The target is a PaaI family thioesterase from Nevskiaceae, and the binder is a nanobody, numbered sequentially along its chain.

Target sequence: MAELKLSAAEVQALIRGGLPAAAQHGVEIAQVTPHESRIRVPFHEGMLRPGGVISGPTLFAAADTAMYALVLARAGAQLMAVTSNMTINFLNKAAAGDVLGHARLLKFGRRLVVMDVALSTGAAPEVVVAHATGSYALPMA

Starting nanobody: DVQLVESGGGLVQPGGSLRLSCAASESLASIEVMAWYRQGPGEQRELVAVIMNNGATYYADSVKGRFTISRDNAKNMVYLLMSNLRPEDTAVYYCNRLGKEPWGQGTQVTVSS

Folding the sequences together gives this model.
């Protein structure tokens, strides 16, 4: 049976403790389930590019964080789990606002966790502005 | 399994301080993440503070600025220094390897005038 090893609060503690930028910007792990994570990156002006929209690199980092959160929630405090690959498609203009990431588990393998992430902003939470697929490699036990 | 024994709890007045201790039965240096949790009357156990082997820490918002977690790998000890205690800090405090079974018996902290 698929189970959570860590709650959203526990995952948030690990991410903020291990990633200074996540702590500095108040990255939130809003929800985890055995198959999904939801994160919120509070808006700050450093997220914008010329034209006043959320930058591609910001969206990419949010997708990566959403995947990492799901990995930690399912695998426990395996802090050395690393991104193996990620491909992102930018679908719609990302209006300034919080960045919301929704990761979904596609396959939880022994060494590799495959996921996708839908990204939106707080200005229009139902509009997917980017979509990523990717995987994380788990360390040897 | 690692055995963790909490101590240092007691009765203290509001505004007071206590230091909780957690003794580990195995080398703490091999344990990446240590945490303190607490459980108040009728409440679920909640995460209070986390310390990683590299020294990075996390605190719940309710205790930030008042509590300090530390670890002494040479003595196999984890500590929670609690300052400016409030009645809502009353709870049984547990030391743990971030939500891993089994849990210890904990140490009671009671903040009352």
């Amino acid at each position: 049976m698929a189970e959570l090893k860590l709650s959203a609060a526990e995952v948030q503690a690990l991410i903020r403790g291990g990633l200074p930028a996540a702590a500095q910007h108040g990255v939130e792990i809003a929800q985890v389930t055995p198959h999904e994570s939801r994160i919120r990156v509070p808006f700050h002006e450093g997220m914008l590019r010329p034209g006043g929209v959320i930058s591609g690199p910001t969206l990419f980092a949010a997708a990566d964080t959403a995947m990492y959160a799901l990995v930690l929630a399912r695998a426990g405090a395996q802090l050395m789990a690393v991104t193996s690959n990620m491909t992102i498609n930018f679908l719609n203009k990302a209006a300034a606002g919080d960045v919301l990431g929704h990761a979904r588990l596609l396959k939880f393998g022994r060494r590799l966790v495959v996921m996708d992430v839908a990204l939106s902003t707080g200005a229009a939470p139902e509009v997917v502005v980017a979509h990523a697929t990717g995987s994380y490699a788990l360390p040897m036990a | 399994d690692v055995q963790l024994v909490e101590s240092g709890g007691g009765l203290v007045q509001p505004g007071g301080s206590l230091r909780l201790s957690c003794a580990a039965s195995e080398s703490l240096a091999s344990i990446e993440v240590m945490a303190w949790y607490r459980q108040g009357p009728g409440e679920q156990r909640e995460l209070v503070a986390v310390i990683m082997n590299n020294g990075a820490t996390y605190y719940a918002d309710s205790v930030k600025g008042r509590f300090t977690i530390s670890r002494d790998n040479a003595k196999n000890m984890v500590y929670l220094l609690m300052s400016n205690l409030r009645p809502e800090d009353t709870a049984v405090y547990y030391c743990n390897r971030l939500g891993k079974e089994p849990w210890g018996q904990g140490t009671q902290v009671t903040v009352s005038s």

All structures here were computed, and every statement about binding comes from a prediction of the interface rather than a measurement.

## Variant 1: L98I

The edit L98I, in the binder's CDR3, left predicted binding essentially unchanged. The leucine had rested against the target's L6 and L14. Isoleucine kept the contact with L14 and exchanged L6 for E10, while the binder's M52 drew away from target residues L14 and G18.

Leucine and isoleucine are hydrophobic and equal in size, but isoleucine branches closer to the backbone. Either could apparently cover the nonpolar side chain of L14 in this setting. The starting design remained the best so far.

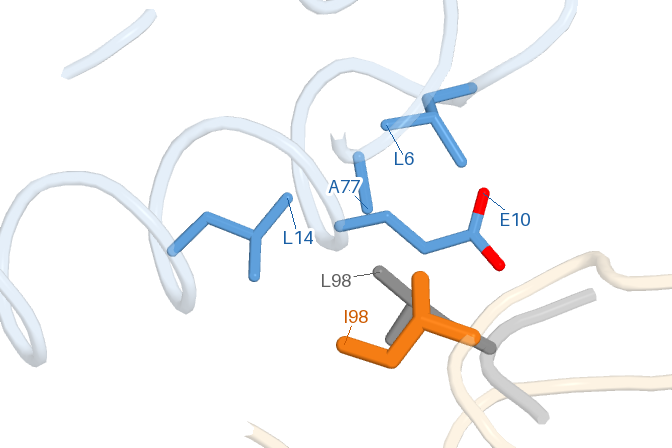
L98I is shown with target residues L6, E10, L14 and A77, the old side chain in gray, the new one in orange and the target's residues in blue. The close-ups each come from a single predicted structure, whose polar contacts are dashed; the text goes by what most predictions agree on, which may be fewer bonds.

## Variant 2: M52R

With M52R, in CDR2, predicted binding was far weaker. The methionine had lain against the target's L14, G17, G18 and L79. With arginine, the nanobody could not be placed reliably on the target, so there were no trustworthy new contacts to compare.

Glycines leave the surface of a helix exposed, and the neighboring leucines make this patch largely nonpolar. A flexible, uncharged methionine suits such a surface, whereas arginine probably brought a charge that the patch could not compensate. M52 was retained.

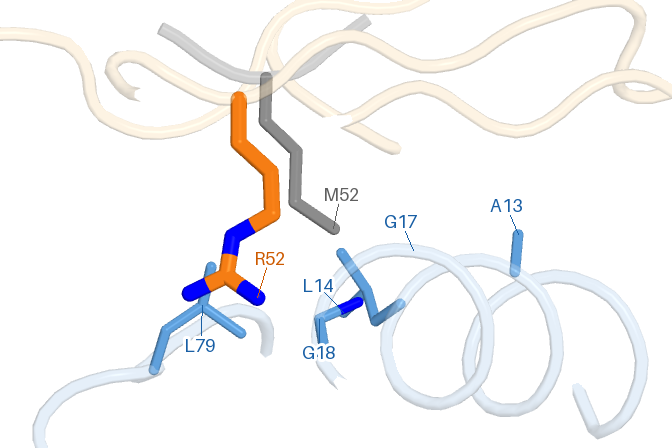
M52R is shown with target residues A13, L14, G17, G18 and L79.

## Variant 3: A56F

A56F, also in CDR2, improved predicted binding. The small alanine had only grazed the target's G17, while phenylalanine lay against both G17 and R16. A flat ring can cover a glycine and the hydrocarbon stem of an arginine, which may have contributed to the gain.

The rest of the interface shifted too. The binder's L47 reached target A9, its V50 met A13, and its N54 formed a hydrogen bond to the backbone of G17. Meanwhile, M52 lost touch with the target's L14, G18 and L79. The benefit therefore need not have come from the ring's own contacts. This variant became the best design so far.

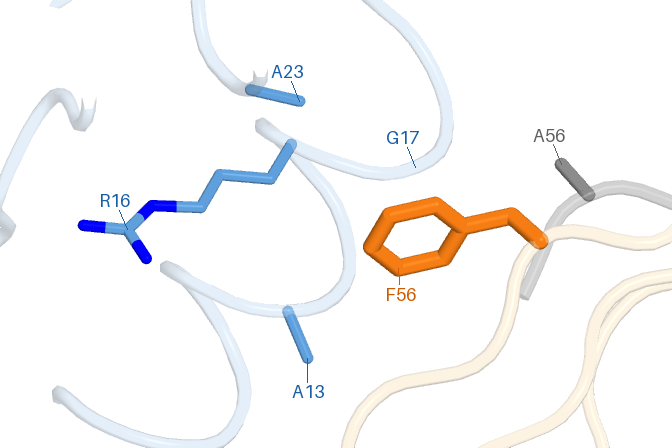
A56F is shown with target residues A13, R16, G17 and A23.

## Variant 4: Y58V + L98I

The pair Y58V + L98I, in CDR2 and CDR3 respectively, was predicted to bind more tightly. In the preceding design, Y58 had contacted the target's A13, and the smaller valine touched both A13 and R16. At binder position 98, leucine had spanned target L6, E10 and L14, whereas isoleucine rested on L14 alone.

Elsewhere, the binder's V33 gained contact with target L79. Its L47 left A9, F56 left R16, and N54 lost the hydrogen bond to G17. Compact, branched side chains may have seated better against the helix, but this comparison could not divide the credit between the edits. Both were carried forward along with F56.

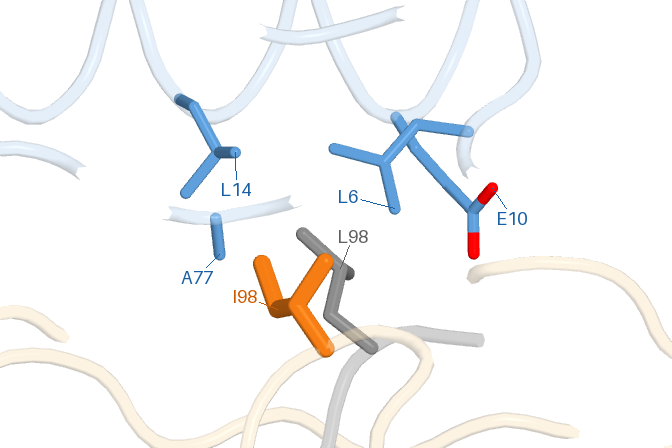
L98I, one edit of the pair, is shown with target residues L6, E10, L14 and A77.

## Variant 5: M52R

Applied to this updated design, M52R ranked far worse. The methionine's contact had narrowed to the target's G17, yet replacing it again left the complex without a dependable predicted arrangement. A residue with little contact can still be hard to replace, here probably because a bulky charged group fitted poorly beside the helix. The edit was dropped.

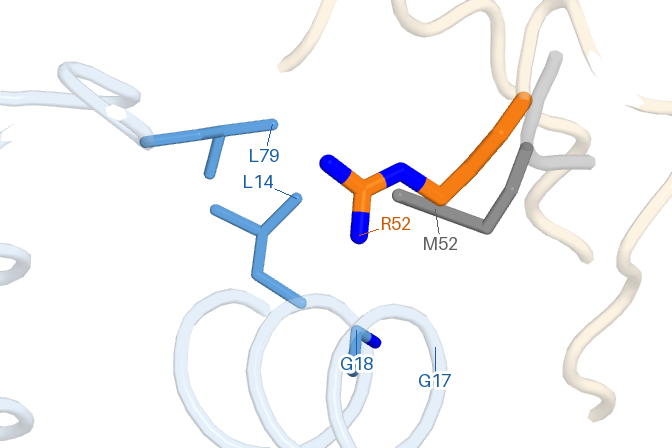
M52R is shown with target residues L14, G17, G18 and L79.

## Variant 6: V50F + R97K

Predicted binding fell sharply with V50F + R97K. The binder's V50, in CDR2, had made only glancing contact with target A13, as had R97, in CDR3, with target A77. The variant gave no reliable model of the complex.

Phenylalanine is much larger than valine and might have crowded the helix at A13. Lysine preserves arginine's charge but changes its shape and hydrogen bonding. Either edit, or both, could have caused the loss, and neither was kept.

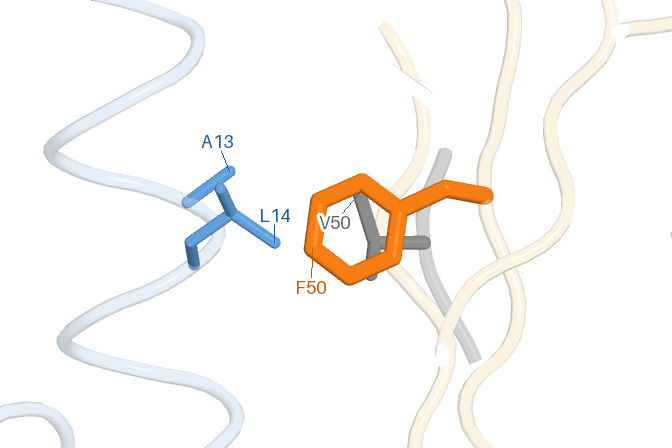
V50F, one edit of the pair, is shown with target residues A13 and L14.

## Variant 7: I98L

I98L, which restored the original CDR3 residue, made predicted binding much weaker. Isoleucine had contacted the target's L14, and leucine touched both L14 and A77, so the contacts alone did not explain the drop.

The comparison did isolate position 98. Isoleucine and leucine had been about equivalent in the starting design, but with F56 and V58 present, isoleucine was strongly preferred. The value of its shape evidently depended on the rest of the interface. I98 stayed.

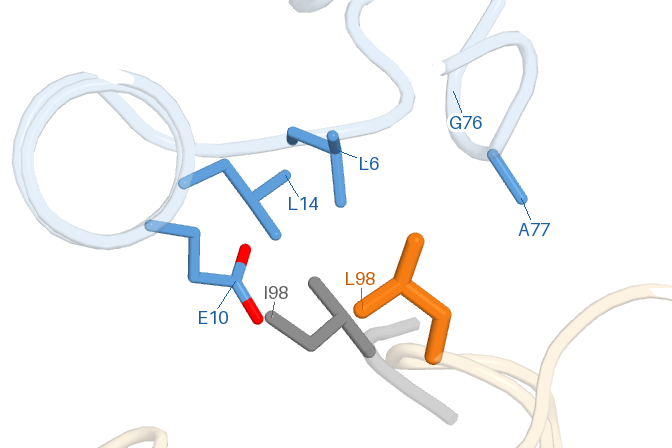
I98L is shown with target residues L6, E10, L14, G76 and A77.

## Variant 8: E32D

The CDR1 edit E32D reduced predicted binding. Glutamate had leaned on the target's L79, a loop residue, and aspartate only just reached it. Both carry a negative charge, but aspartate is shorter by one methylene group. The likely contribution of E32 was therefore its length, which let it lie against the leucine. The best design so far kept its glutamate.

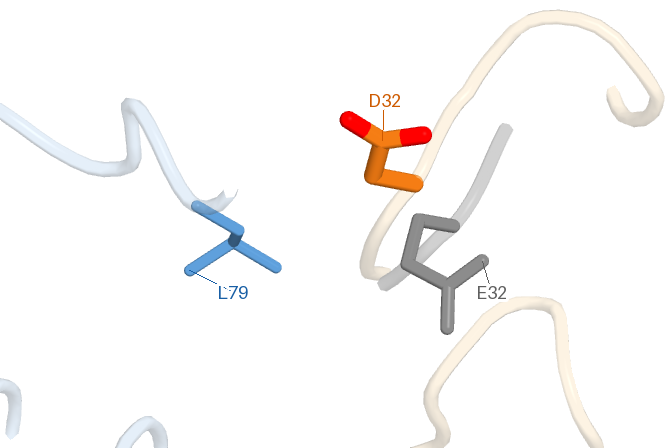
E32D is shown with target residue L79.

## Variant 9: I98K

The variant carrying I98K was predicted to bind far more weakly. Isoleucine had provided a hydrophobic partner for the target's L14, and with lysine no convincing bound arrangement emerged. The acidic E10 of the target lay nearby, but that was not enough to make a positive charge acceptable. Placing a charged, flexible chain over a leucine was the probable cost, and the edit was discarded.

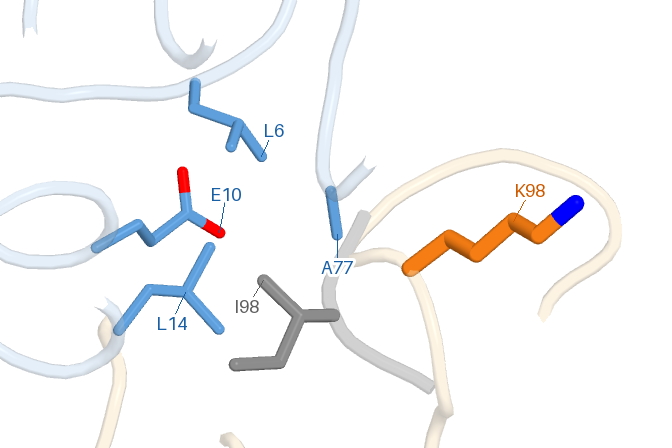
I98K is shown with target residues L6, E10, L14 and A77, with the variant laid onto the earlier design's pose.

## Variant 10: E32S + F56L

E32S + F56L ranked worse than the best design so far. Like aspartate before it, the short serine at binder position 32 only brushed target L79. In this comparison, F56 had rested on the target's P20, and leucine made just faint contact with G17 and P20.

Packing thus loosened at both positions. The result agreed with a need for reach at position 32, though it could not show how much each edit cost. Neither was carried forward.

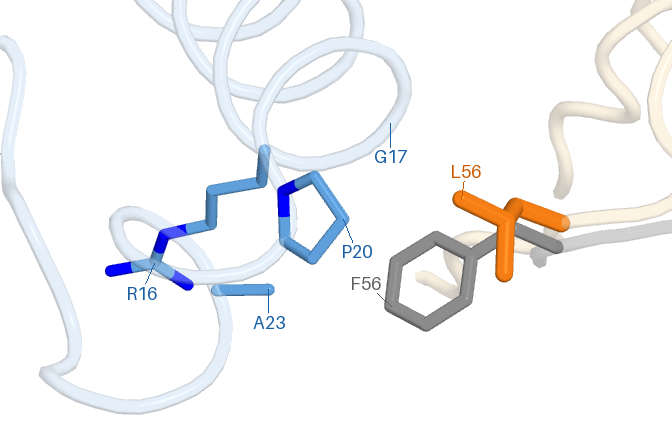
F56L, one edit of the pair, is shown with target residues R16, G17, P20 and A23.

## Variant 11: F56P

Predicted binding was stronger with F56P. Where phenylalanine had touched the target's P20, proline sat against G17 on the helix. Its compact nonpolar ring can approach a glycine closely, and it also restricts the binder's backbone, which may have steadied CDR2.

Size alone could not account for this position, since phenylalanine had earlier outranked the smaller alanine. Shape and backbone geometry were more plausible reasons. P56 joined V58 and I98 in the best design so far.

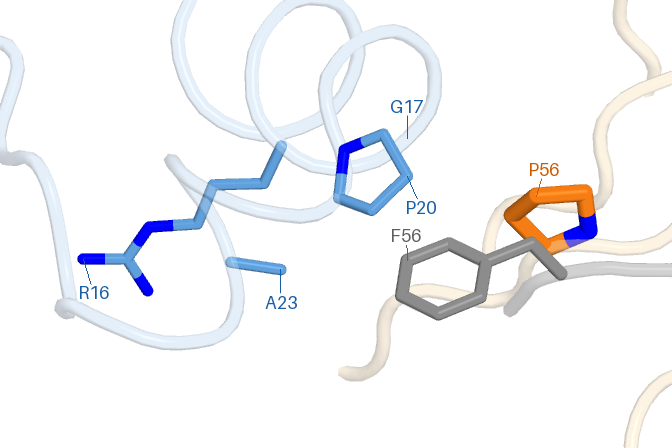
F56P is shown with target residues R16, G17, P20 and A23.

## Variant 12: M52R

In the design containing P56, M52R greatly reduced predicted binding. Methionine had contacted the target's G17. This time arginine could be placed, lying against G17 and L79 and donating a hydrogen bond to the backbone of L14.

The added contacts did not make a better interface. A charged group gives up favorable interactions with water when it is partly buried, and a backbone hydrogen bond probably did not repay that cost. M52 was kept.

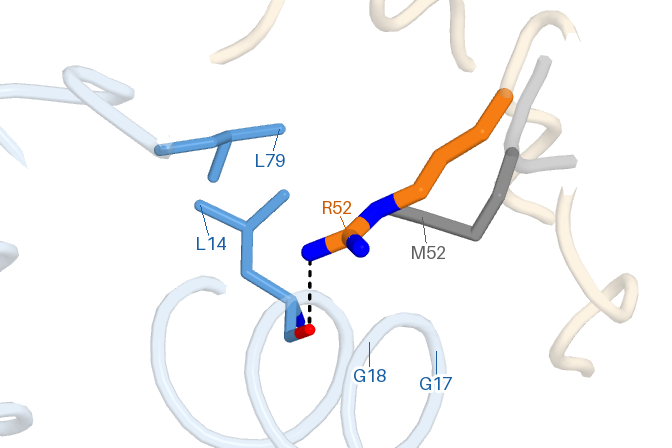
M52R is shown with target residues L14, G17, G18 and L79.

## Variant 13: P56Y

P56Y ranked far worse. Proline and tyrosine both contacted the target's G17, so a change of partner did not explain the result. Tyrosine removed the backbone constraint and added a large ring with a polar hydroxyl, either of which might have mattered. The earlier gain from phenylalanine, in a different background, did not amount to a general preference for aromatic residues. Proline remained in place.

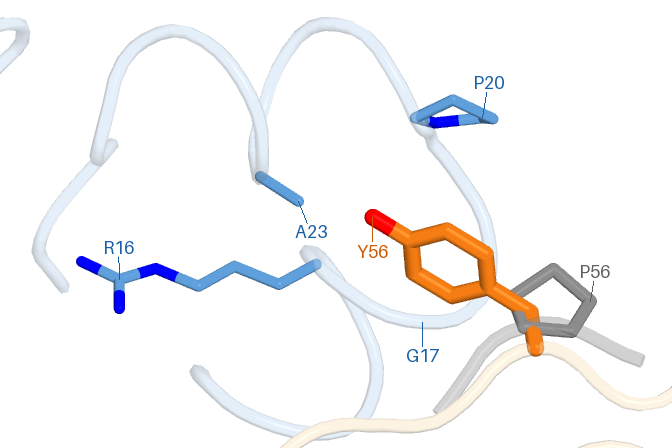
P56Y is shown with target residues R16, G17, P20 and A23.

## Variant 14: R97L

With R97L, in CDR3, predicted binding was about the same. Neither arginine nor leucine made a consistent contact with the target. That probably explained why so large a chemical change was tolerated here, when the adjacent position 98 was sensitive even to an isomer. The edit offered no clear advantage and was not adopted.

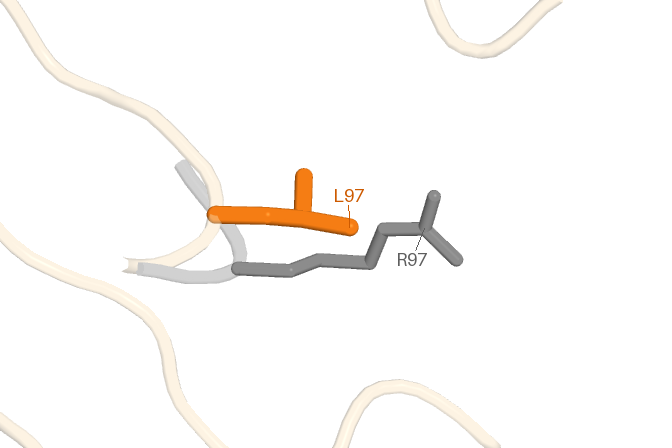
R97L is shown with no target residue close enough to be drawn.

## Variant 15: M52R + K100E

The combination M52R + K100E was predicted to bind much more weakly. In place of methionine's contact with target G17, arginine touched G17 and L79 and formed hydrogen bonds to the backbone of L14 and G17. Binder position 100, in CDR3, stayed clear of lasting contact as either lysine or glutamate.

M52R alone had already caused a large loss in the same design, so it was the likely cause here. The charge reversal at position 100 did not rescue it, and both edits were dropped.

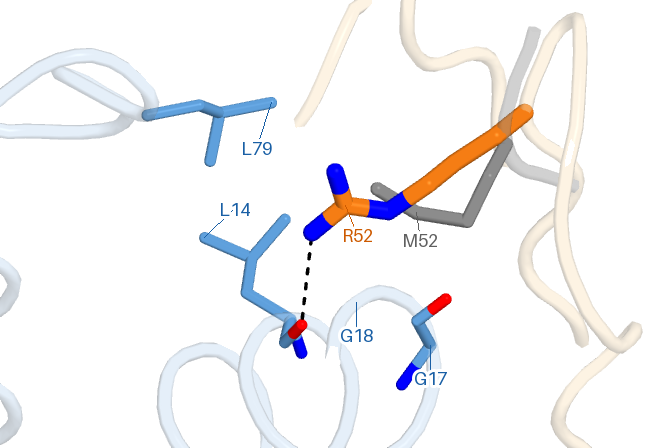
M52R, one edit of the pair, is shown with target residues L14, G17, G18 and L79.

## The final design and what the target favors

The best design overall was variant 11, which differed from the start by A56P + Y58V + L98I. It ranked far better than the starting nanobody, and its interface was predicted with confidence.

Final nanobody: DVQLVESGGGLVQPGGSLRLSCAASESLASIEVMAWYRQGPGEQRELVAVIMNNGPTVYADSVKGRFTISRDNAKNMVYLLMSNLRPEDTAVYYCNRIGKEPWGQGTQVTVSS

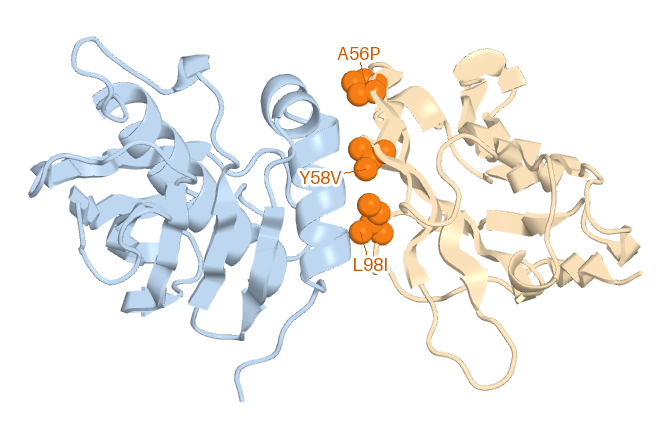
The whole final complex is shown with the target in pale blue, the binder in pale orange and the side chains that differ from the start as orange spheres.

The predictions favored mostly nonpolar side chains fitted closely along the target's helical stretch from E10 to G17. The binder's V33 and I98 covered L14, V50 and V58 met A13, V58 also reached R16, and M52 and P56 lay against G17. From the framework, Y37 formed a hydrogen bond to target E10, which L47 and I98 also touched. Positions 33, 37 and 47 were never edited, so their preferences remained untested.

The favored choices were an uncharged methionine at binder position 52, a compact proline at 56, isoleucine at 98 in company with valine at 58, and a side chain at 32 long enough to reach target L79. The predictions argued against arginine at 52, even when it made hydrogen bonds, as well as lysine at 98, tyrosine at 56 and shorter residues at 32. Leucine at 98 was disfavored once CDR2 had changed, and a large ring at 50 was suspect, though never tested alone. Throughout, the shape and chemistry of a side chain were better guides to predicted binding than how many target residues it touched.